# Fitting a Nanobody to a Charged, Helical Face of a Transposase

The target is an IS110 family transposase from a Saprospiraceae bacterium; the chain shown may be one domain of it. The binder is a nanobody, a single antibody domain that reaches its target mainly through three loops, CDR1 to CDR3. Both the structures and the verdicts on binding here are computed, not measured in an experiment.

Target sequence: MGAEQNLKEWKPLGNFFYDLRILTRQHEVLQKNITSEKNRLHAAETAARQVKIELTQIKQLITFLKKQLAIIEVEIHKMIETNPTYKDKFARVCKLHGIATLSAATIIAETGGFELFENYKQVVSYAGYDVVENQSGKTSRQN

Starting binder sequence: EVQLVESGGGVVQPGGSLRLSCVASRIGYRLDYVAWYRQTPGNQRDWLATIVPVDVTAYADSVKGRFTVSRDNAKNTVYLQMNSLRPEDTALYYCRDTEYFYWGQGTLVTVSS

Predicted complex (target, then binder):
């Protein structure tokens, strides 16, 4: 009875995807905030009258938000690169679909795993030829 | 396609230092998201450090405080400065582009008296 109980109590996939979702959602929030502050800066710079302290504070806030964004990016990369179960799956998804690691991380975190990519891969492979085959600088000569 | 090239490996005594370099084979290719790994025979590659744009870094606990990853934008080169080296740091060291998942060939570091 104890061996069966132990197997049913574990959900190891939940912790990785749960944490990844938090990080990718934080990344999205920071990106939106940066965009909002850049729009505010543009409006302030094109106004009939500029007030120096307002411009300075907006620029400083943008710099701070970009630093926070980079911190989240390094944590997402670290989380993927240190996970032996998922590291290679992420690499394969990114290569097959021609997307950046952060884009793949967001989709996988929101969909709860790689299942969407399994179905999407089947459809994309059937319907057309992927970005990998169309990459410039075919590597046969460098191999 | 892009190849990453590591250099700077060699033999050093315990307590010594080495600086490894990582460059891309193609002129104009930006090394924005780079990680360092090491591998001993029969084992998986272990992550050591990552650097992302604006030079934000993260480190494995095993090397924190001894290793420093950095970038020289003018030379488009990523470095791994390794200080206070120990015999257990003996390994093949790799850099990896984590945006497009390119690996280098590795550079051997041997720490021995």
């Amino acid at each position: 009875m104890g061996a069966e109980q132990n197997l049913k109590e574990w959900k190891p996939l939940g912790n990785f995807f749960y944490d990844l979702r938090i990080l990718t959602r934080q990344h999205e929030v920071l990106q939106k905030n940066i965009t909002s502050e850049k729009n505010r800066l543009h409006a302030a710079e094109t106004a009939a009258r500029q007030v120096k302290i307002e411009l300075t504070q907006i620029k400083q806030l943008i710099t701070f938000l970009k630093k926070q964004l980079a911190i989240i990016e390094v944590e997402i990369h670290k989380m993927i690169e240190t996970n032996p179960t998922y590291k290679d799956k992420f690499a394969r998804v990114c290569k097959l679909h021609g997307i950046a690691t952060l884009s793949a991380a967001t989709i996988i975190a929101e969909t709860g795993g790689f299942e969407l990519f399994e179905n999407y891969k089947q459809v994309v492979s059937y319907a057309g030829y992927d970005v990998v085959e169309n990459q410039s600088g075919k590597t046969s000569r460098q191999n | 396609e892009v190849q990453l090239v590591e250099s700077g490996g060699g033999v050093v005594q315990p307590g010594g230092s080495l600086r490894l370099s990582c460059v891309a084979s193609r002129i104009g290719y930006r090394l924005d998201y780079v990680a360092w790994y090491r591998q001993t025979p029969g084992n998986q590659r272990d992550w050591l450090a990552t650097i992302v744009p604006v030079d934000v870094t993260a480190y494995a606990d095993s090397v924190k405080g001894r290793f420093t990853v950095s970038r020289d934008n003018a030379k488009n080169t990523v470095y791994l400065q390794m200080n206070s080296l120990r015999p257990e740091d003996t390994a093949l060291y790799y850099c990896r582009d984590t945006e497009y998942f390119y690996w280098g060939q590795g550079t051997l570091v041997t720490v021995s008296s």

Numbering runs sequentially along each chain, so binder positions do not follow an antibody numbering scheme.

The site poses a mixed chemical problem. Target helices present a small greasy patch (Ala70, Ile71, Val74) among charged residues (Lys67, Glu73, Lys78, Glu81, Lys87) and His77. Nearby, Ala91, Cys94, Ile99, Ala100 and Thr101 form a second, mostly small-residue surface. A binder has to cover the greasy parts while satisfying the polar ones. In the starting model, CDR2 covers the patch, CDR1 reaches Glu73 and His77, and CDR3 spans Glu81 to Thr101.

Each variant below is compared with the template, meaning the best design so far.

## 1. Y33N and A58I

Variant 1 changes Tyr33 in CDR1 and Ala58 in CDR2. The pair is computed to be strongly unfavorable, so the template stays. In the template, binder Tyr33 hydrogen-bonds to target Glu73 and lies against His77, while Ala58 touches Val74. With both mutations, the model finds no placement it can trust. Asn33 is polar but has no aromatic ring, which may matter beside His77; the pair cannot show which mutation does the harm.

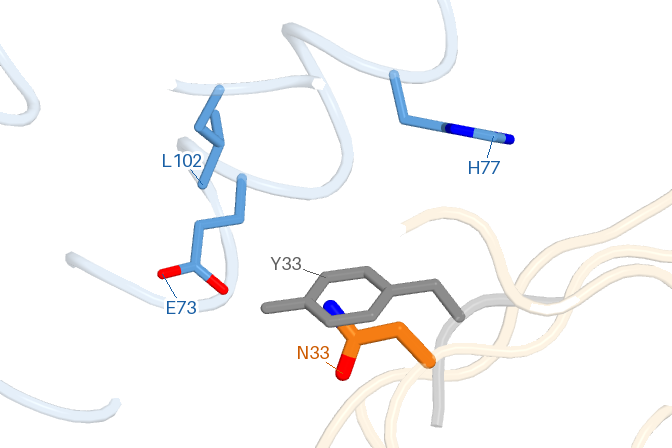
Y33N beside target residues Glu73, His77 and Leu102, with the old side chain gray, the new one orange and the target blue. Dashes in these pictures mark polar contacts in a single prediction; the text goes by what most predictions agree on, which may be fewer bonds.

## 2. Y33D

Variant 2 changes Tyr33 alone, to Asp. It is a far poorer predicted binder, and the template is kept. Tyr33's hydrogen bond to Glu73 and its contact with His77 are no longer reliably modelled. A likely reason is charge: Asp33 would bring a negative group towards the negative Glu73, and it lacks the ring as well.

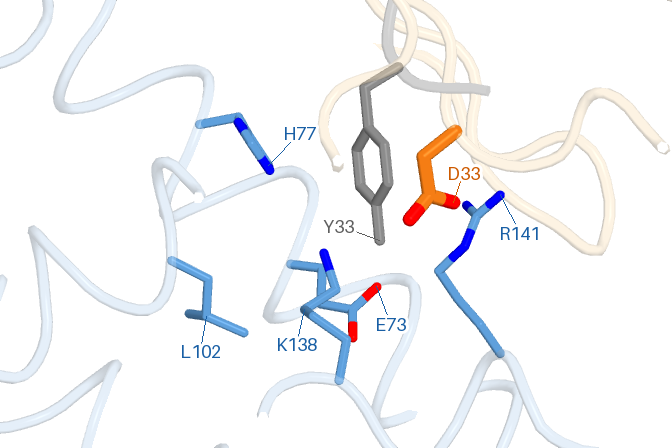
Y33D near target residues Glu73, His77 and Lys138.

## 3. F101Y

Variant 3 adds a hydroxyl group to the CDR3 ring at position 101. The predicted effect is strongly positive, and Y101 enters the template. Phe101 lies against target Phe90, Ala91, Cys94 and Thr101, yet Tyr101 makes only slight contact with Cys94. The whole binder settles differently: Trp47 now meets Glu81, Thr50 meets His77 and Val54 meets Lys67, while Tyr37 and Arg96 each lose a contact with Glu81. The gain may come from this rearrangement, since the local contacts at 101 do not explain it.

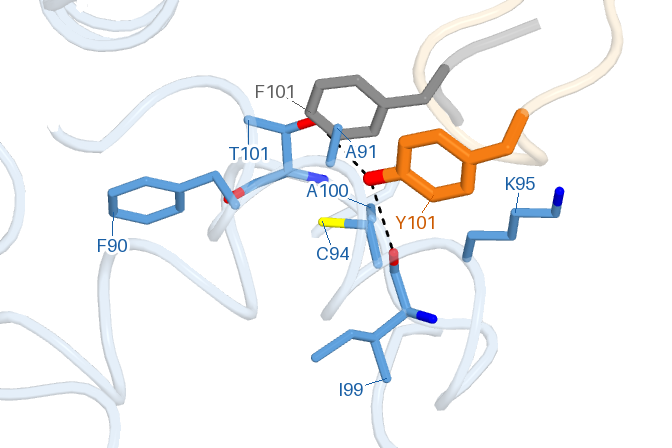
F101Y near target residues Phe90, Ala91, Cys94 and Thr101.

## 4. Y101G

Variant 4 removes the side chain at the same position. It is a poorer predicted binder, so Tyr101 stays. The slight contact with Cys94 disappears and nothing lasting replaces it. Glycine has no side chain to offer, which suggests that even a lightly touching residue is useful here.

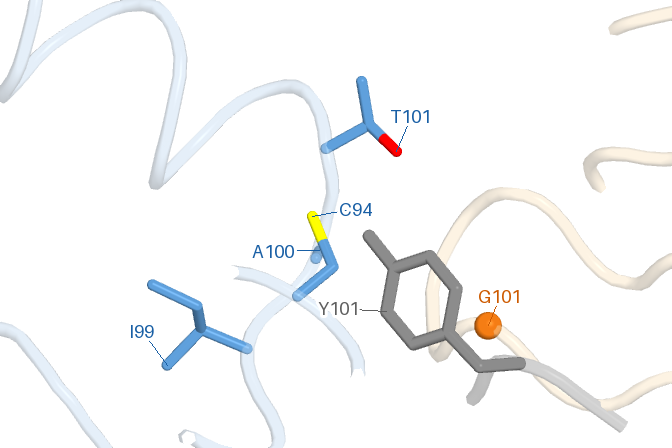
Y101G near target residues Cys94, Ile99, Ala100 and Thr101.

## 5. T98I

Variant 5 replaces Thr98, in CDR3, with a larger and greasier residue. This mutation is computed to be favorable, and Ile98 joins the template. Thr98 rests against target His77. Ile98 does too, and its backbone now hydrogen-bonds to Thr101, while Tyr101 gains a contact with Ala91. The added nonpolar surface plausibly suits this spot.

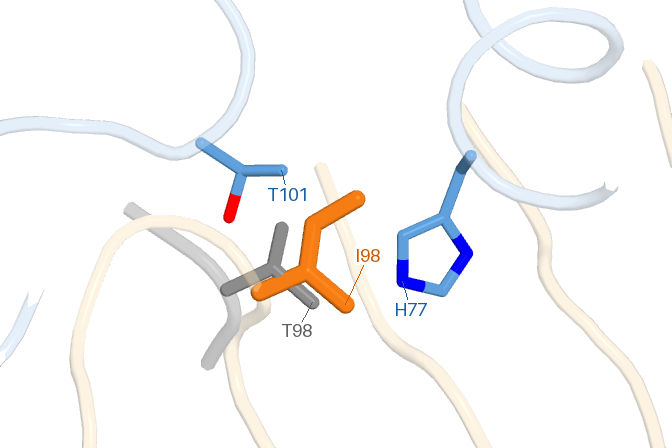
T98I beside target residues His77 and Thr101.

## 6. I98D

Variant 6 puts a negative charge at position 98. The predicted effect is strongly negative, and Ile98 remains. Ile98's packing against His77 and its backbone hydrogen bond to Thr101 give way to a model without a dependable pose. Asp is small and charged, so it probably cannot replace the greasy contact.

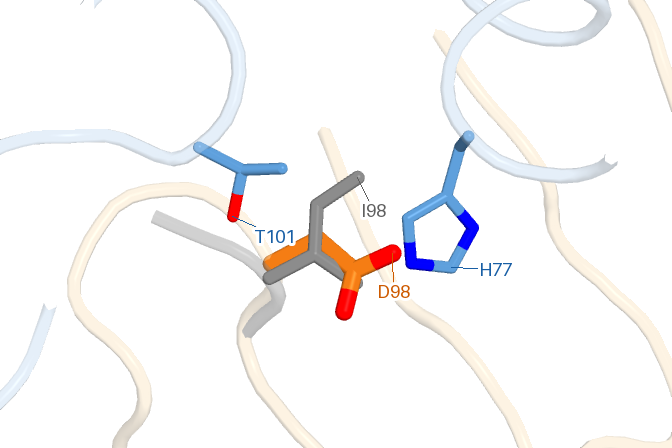
I98D laid onto the earlier design's pose, near target residues His77 and Thr101.

## 7. T57P

Variant 7 changes Thr57, at the edge of CDR2. It is computed to be neutral, and the template is unchanged. Thr57 only grazes target Val74, and so does Pro57. Elsewhere, the backbone hydrogen bond from Arg45 to Lys87 and the contact of Tyr101 with Ala91 drop out. A residue that touches so little probably has little to lose.

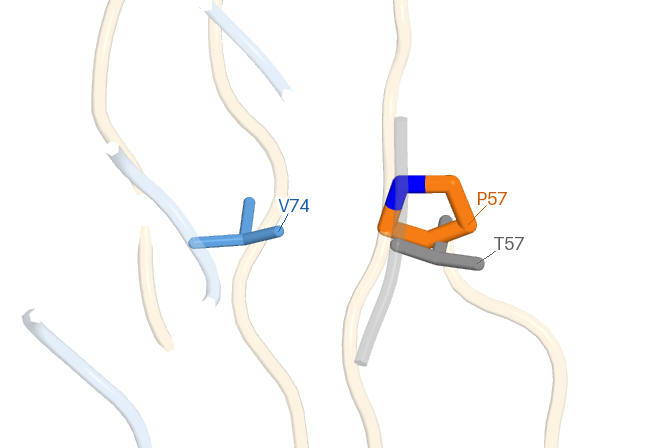
T57P beside target residue Val74.

## 8. I98S and Y101D

Variant 8 alters two CDR3 positions together. It is a far poorer predicted binder, and neither mutation is kept. Ser98 keeps the backbone hydrogen bond to Thr101 but loses the packing on His77. Asp101 only brushes Lys95, where Tyr101 had lain against both Ala91 and Lys95. Less nonpolar surface is a plausible cause, though the pair does not divide the blame.

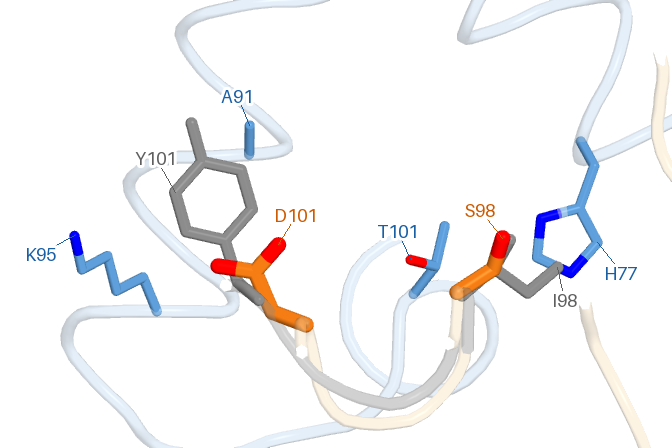
I98S and Y101D near target residues His77, Ala91, Lys95 and Thr101.

## 9. T57H and A58Q

Variant 9 changes two neighbors in CDR2. The pair is computed to be strongly unfavorable, so Thr57 and Ala58 stay. Thr57 grazes Val74 and Ala58 sits against it; with the mutations, the binding pose becomes unreliable. Gln58 is larger and more polar than Ala, a doubtful match for greasy Val74, but His57 may contribute too.

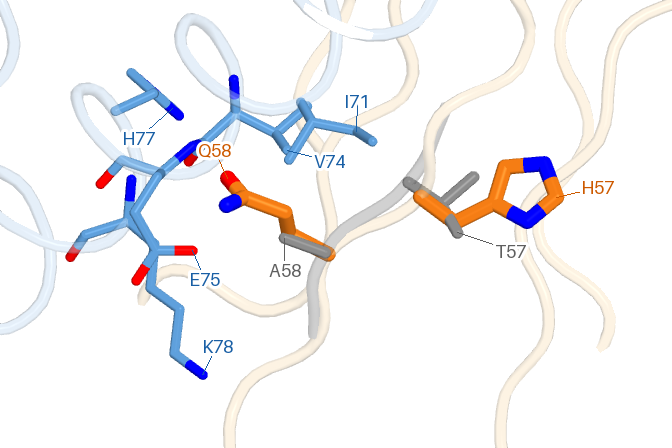
T57H and A58Q laid onto the earlier design's pose, near target residues Ile71, Val74, His77 and Lys78.

## 10. V56I and Y59N

Variant 10 combines two more CDR2 mutations. The predicted effect is close to nil, and the template carries on as before. Ile56 covers the same target residues as Val56: Lys67, Ala70, Ile71 and Val74. Asn59, like Tyr59, just reaches Lys78. Val54 loses its contact with Lys67. Valine and isoleucine are both greasy, which fits the even result.

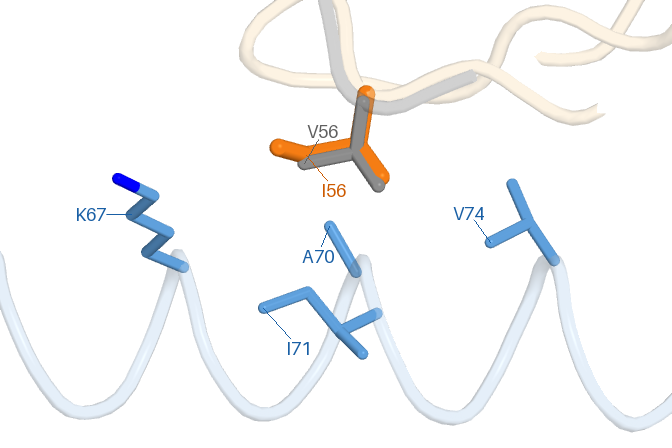
V56I over target residues Lys67, Ala70, Ile71 and Val74.

## 11. Y33V and E99L

Variant 11 replaces one polar residue in CDR1 and one in CDR3 with greasy ones. It is a far poorer predicted binder, and both mutations are dropped. Tyr33 hydrogen-bonds to and packs against Glu73, while Glu99 lies on Ala100; neither contact survives in a credible pose. Val33 cannot hydrogen-bond through its side chain, a likely handicap beside Glu73, but the share due to E99L is unknown.

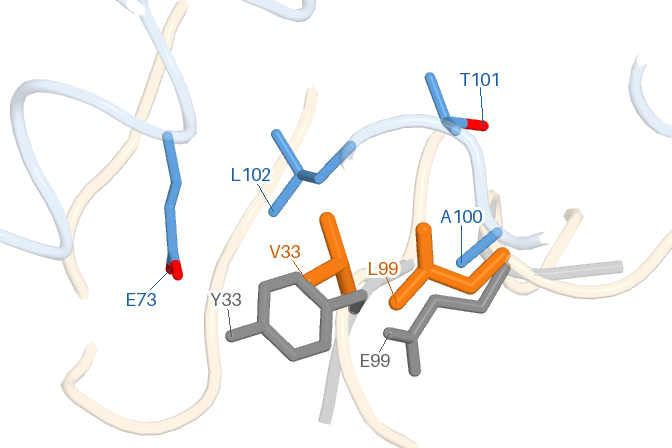
Y33V and E99L laid onto the earlier design's pose, near target residues Glu73, Ala100, Thr101 and Leu102.

## 12. R96K

Variant 12 swaps one positive CDR3 residue for another. It is computed to be neither better nor worse, so Arg96 stays. Arg96 forms a salt bridge with target Glu81, while Lys96 holds no lasting contact, and Arg45 also loses its backbone hydrogen bond to Lys87. These losses would suggest a penalty, so the contacts do not explain the level result.

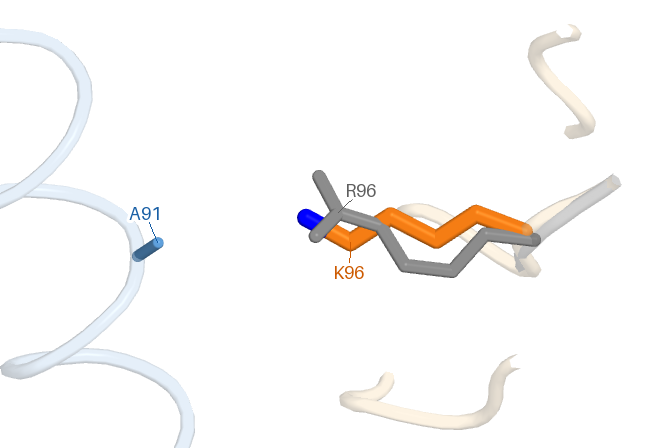
R96K near target residue Ala91, with the old binder laid onto the new pose.

## 13. I98S

Variant 13 tests Ser98 without a partner. The predicted effect is strongly negative, and Ile98 holds its place. The backbone hydrogen bond to Thr101 persists, but the packing on His77 goes. The binder also shifts, losing hydrogen bonds from Gln44 to Asp88, from Thr50 to His77 and from the Arg45 backbone to Lys87, while Tyr101 gains Cys94. Serine's small, polar side chain probably covers too little of His77. This shows that I98S alone is enough for a large predicted loss, without clearing the Y101D of Variant 8.

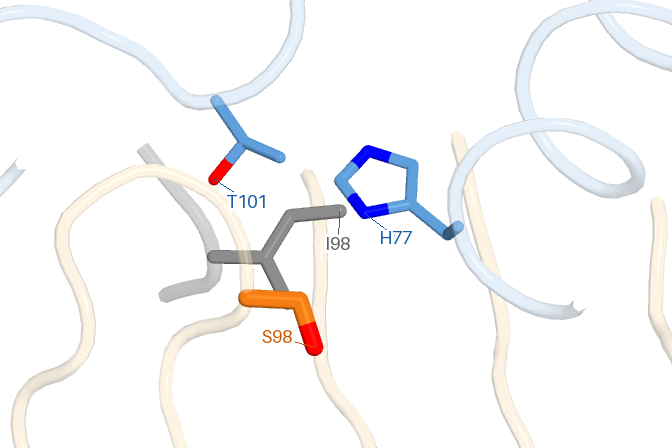
I98S beside target residues His77 and Thr101.

## 14. Y59E

Variant 14 places a negative residue at the edge of CDR2. It is computed to be neutral, and Tyr59 is retained. Both Tyr59 and Glu59 only skim Lys78. Asp61 gains a salt bridge with Lys78, but backbone hydrogen bonds from Arg45 to Lys87 and from Ile98 to Thr101 vanish, as does Tyr101's contact with Ala91. Gains and losses may roughly cancel.

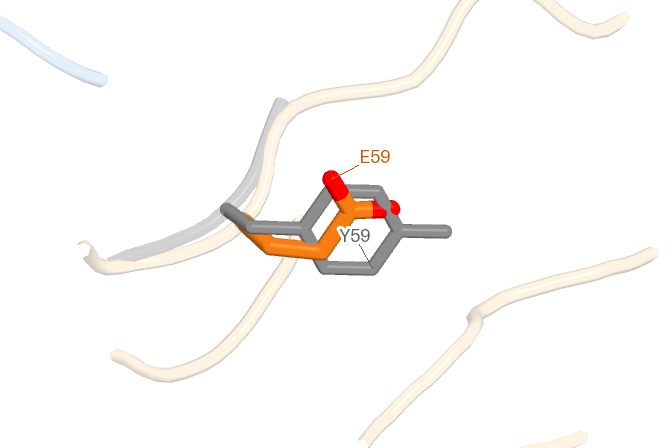
Y59E, with the old binder laid onto the new pose and no target residue close enough to be drawn.

## 15. V54L and Y101Q

Variant 15 joins a CDR2 mutation to one in CDR3. It is a better predicted binder, and both mutations enter the template. Leu54 reaches Lys66 as well as Lys67, the only one Val54 touched. Tyr101 lies against Ala91 and Lys95; Gln101 instead packs on Cys94 and hydrogen-bonds to Thr101 and to the backbone of Ile99. A polar side chain of useful length plausibly suits those partners, but the gain belongs to the pair.

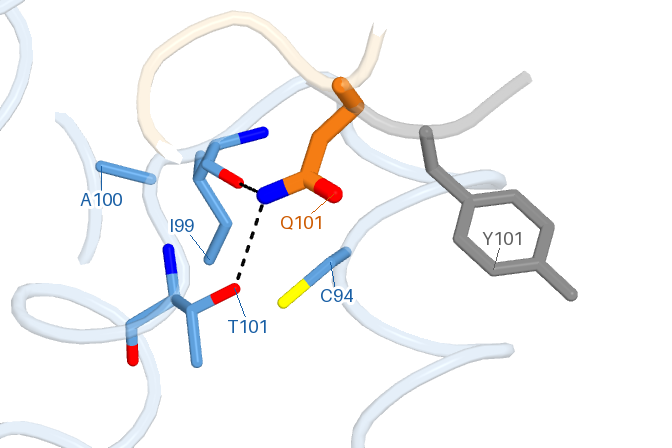
Y101Q near target residues Cys94, Ile99, Ala100 and Thr101, with the old binder laid onto the new pose.

## 16. T57W and I98H

Variant 16 puts an aromatic residue at each of two positions. The pair is computed to be strongly unfavorable, and the template stays. Trp57 still only grazes Val74, and His98 keeps Ile98's packing on His77 and its backbone hydrogen bonds with Thr101. Tyr33 loses Leu102 and Ala58 loses Val74. Those modest changes do not account for so large a drop; His98's greater polarity is one possible factor.

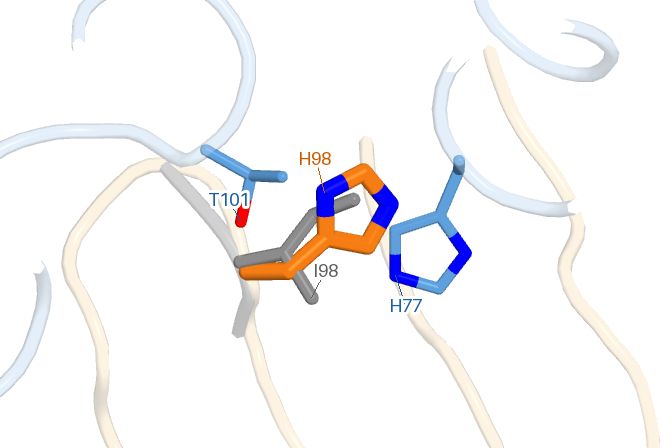
I98H beside target residues His77 and Thr101.

## 17. T57R and I98R

Variant 17 puts a positive residue at both positions. It is a far poorer predicted binder, and neither mutation is adopted. Arg57 finds no stable partner. Arg98 gives up His77 and Thr101 for a faint touch on Glu73, while Tyr33 loses its packing on Glu73 and Leu102, and Thr50 its packing on His77. A long, charged side chain seems a poor substitute for Ile98, although the two mutations are not separated.

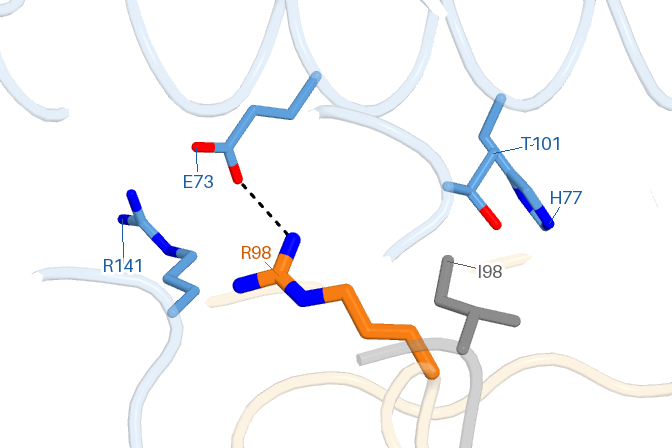
I98R near target residues Glu73, His77, Thr101 and Arg141.

## The best design

The best design overall is Variant 15. It differs from the start by V54L, T98I and a change from Phe to Gln at position 101, reached by way of Tyr. It is a far better predicted binder than the starting design, and its modelled interface is confident.

Final binder sequence: EVQLVESGGGVVQPGGSLRLSCVASRIGYRLDYVAWYRQTPGNQRDWLATIVPLDVTAYADSVKGRFTVSRDNAKNTVYLQMNSLRPEDTALYYCRDIEYQYWGQGTLVTVSS

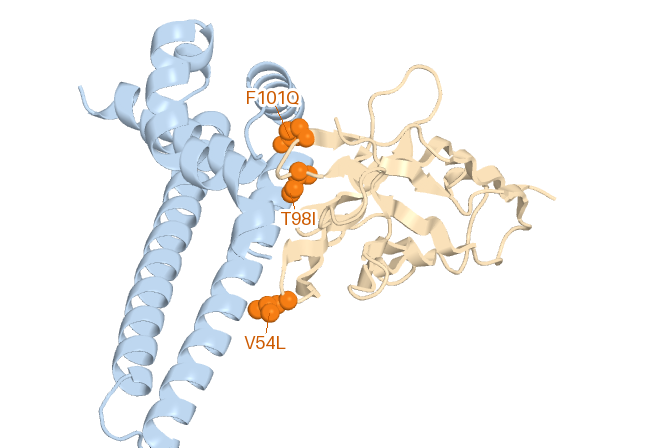
The whole final complex, with the target pale blue, the binder pale orange and the side chains that differ from the start shown as orange spheres.

## What this target wants from a binder

The predictions favor a greasy, mid-sized side chain at position 98, resting on His77. Ile98 is computed to beat Thr98, and Asp and Ser each bring a large loss on their own. His and Arg also fare badly, but only in company with changes at 57.

At position 33, they favor Tyr, which pairs an aromatic ring with a hydrogen bond to Glu73. Asp fails alone; Asn and Val fail in pairs, so the evidence against them is weaker.

Position 101 rewards a side chain with both reach and polarity. Tyr is preferred to Phe, and Gly falls short. Gln gains hydrogen bonds near Ile99 and Thr101, though its benefit is tied to V54L. Asp was tried only beside the damaging I98S.

In CDR2, greasy residues at 52, 54 and 56 cover Ala70, Val74 and the carbon-rich parts of the nearby lysines. Val and Ile look interchangeable at 56, judging from a pair that came out level. Small Ala58 is the safe choice beside Val74, since both pairs that replaced it did badly. Positions 57 and 59 lie at the edge: Pro57 and Glu59 change little, so neither offers an obvious gain.

Charge needs care. Arg96 meets Glu81, yet Lys96 scores level despite losing that salt bridge, so a visible ionic contact is no guarantee of predicted benefit. Above all, the predictions advise against placing a negative charge beside Glu73 or giving up the greasy contact on His77.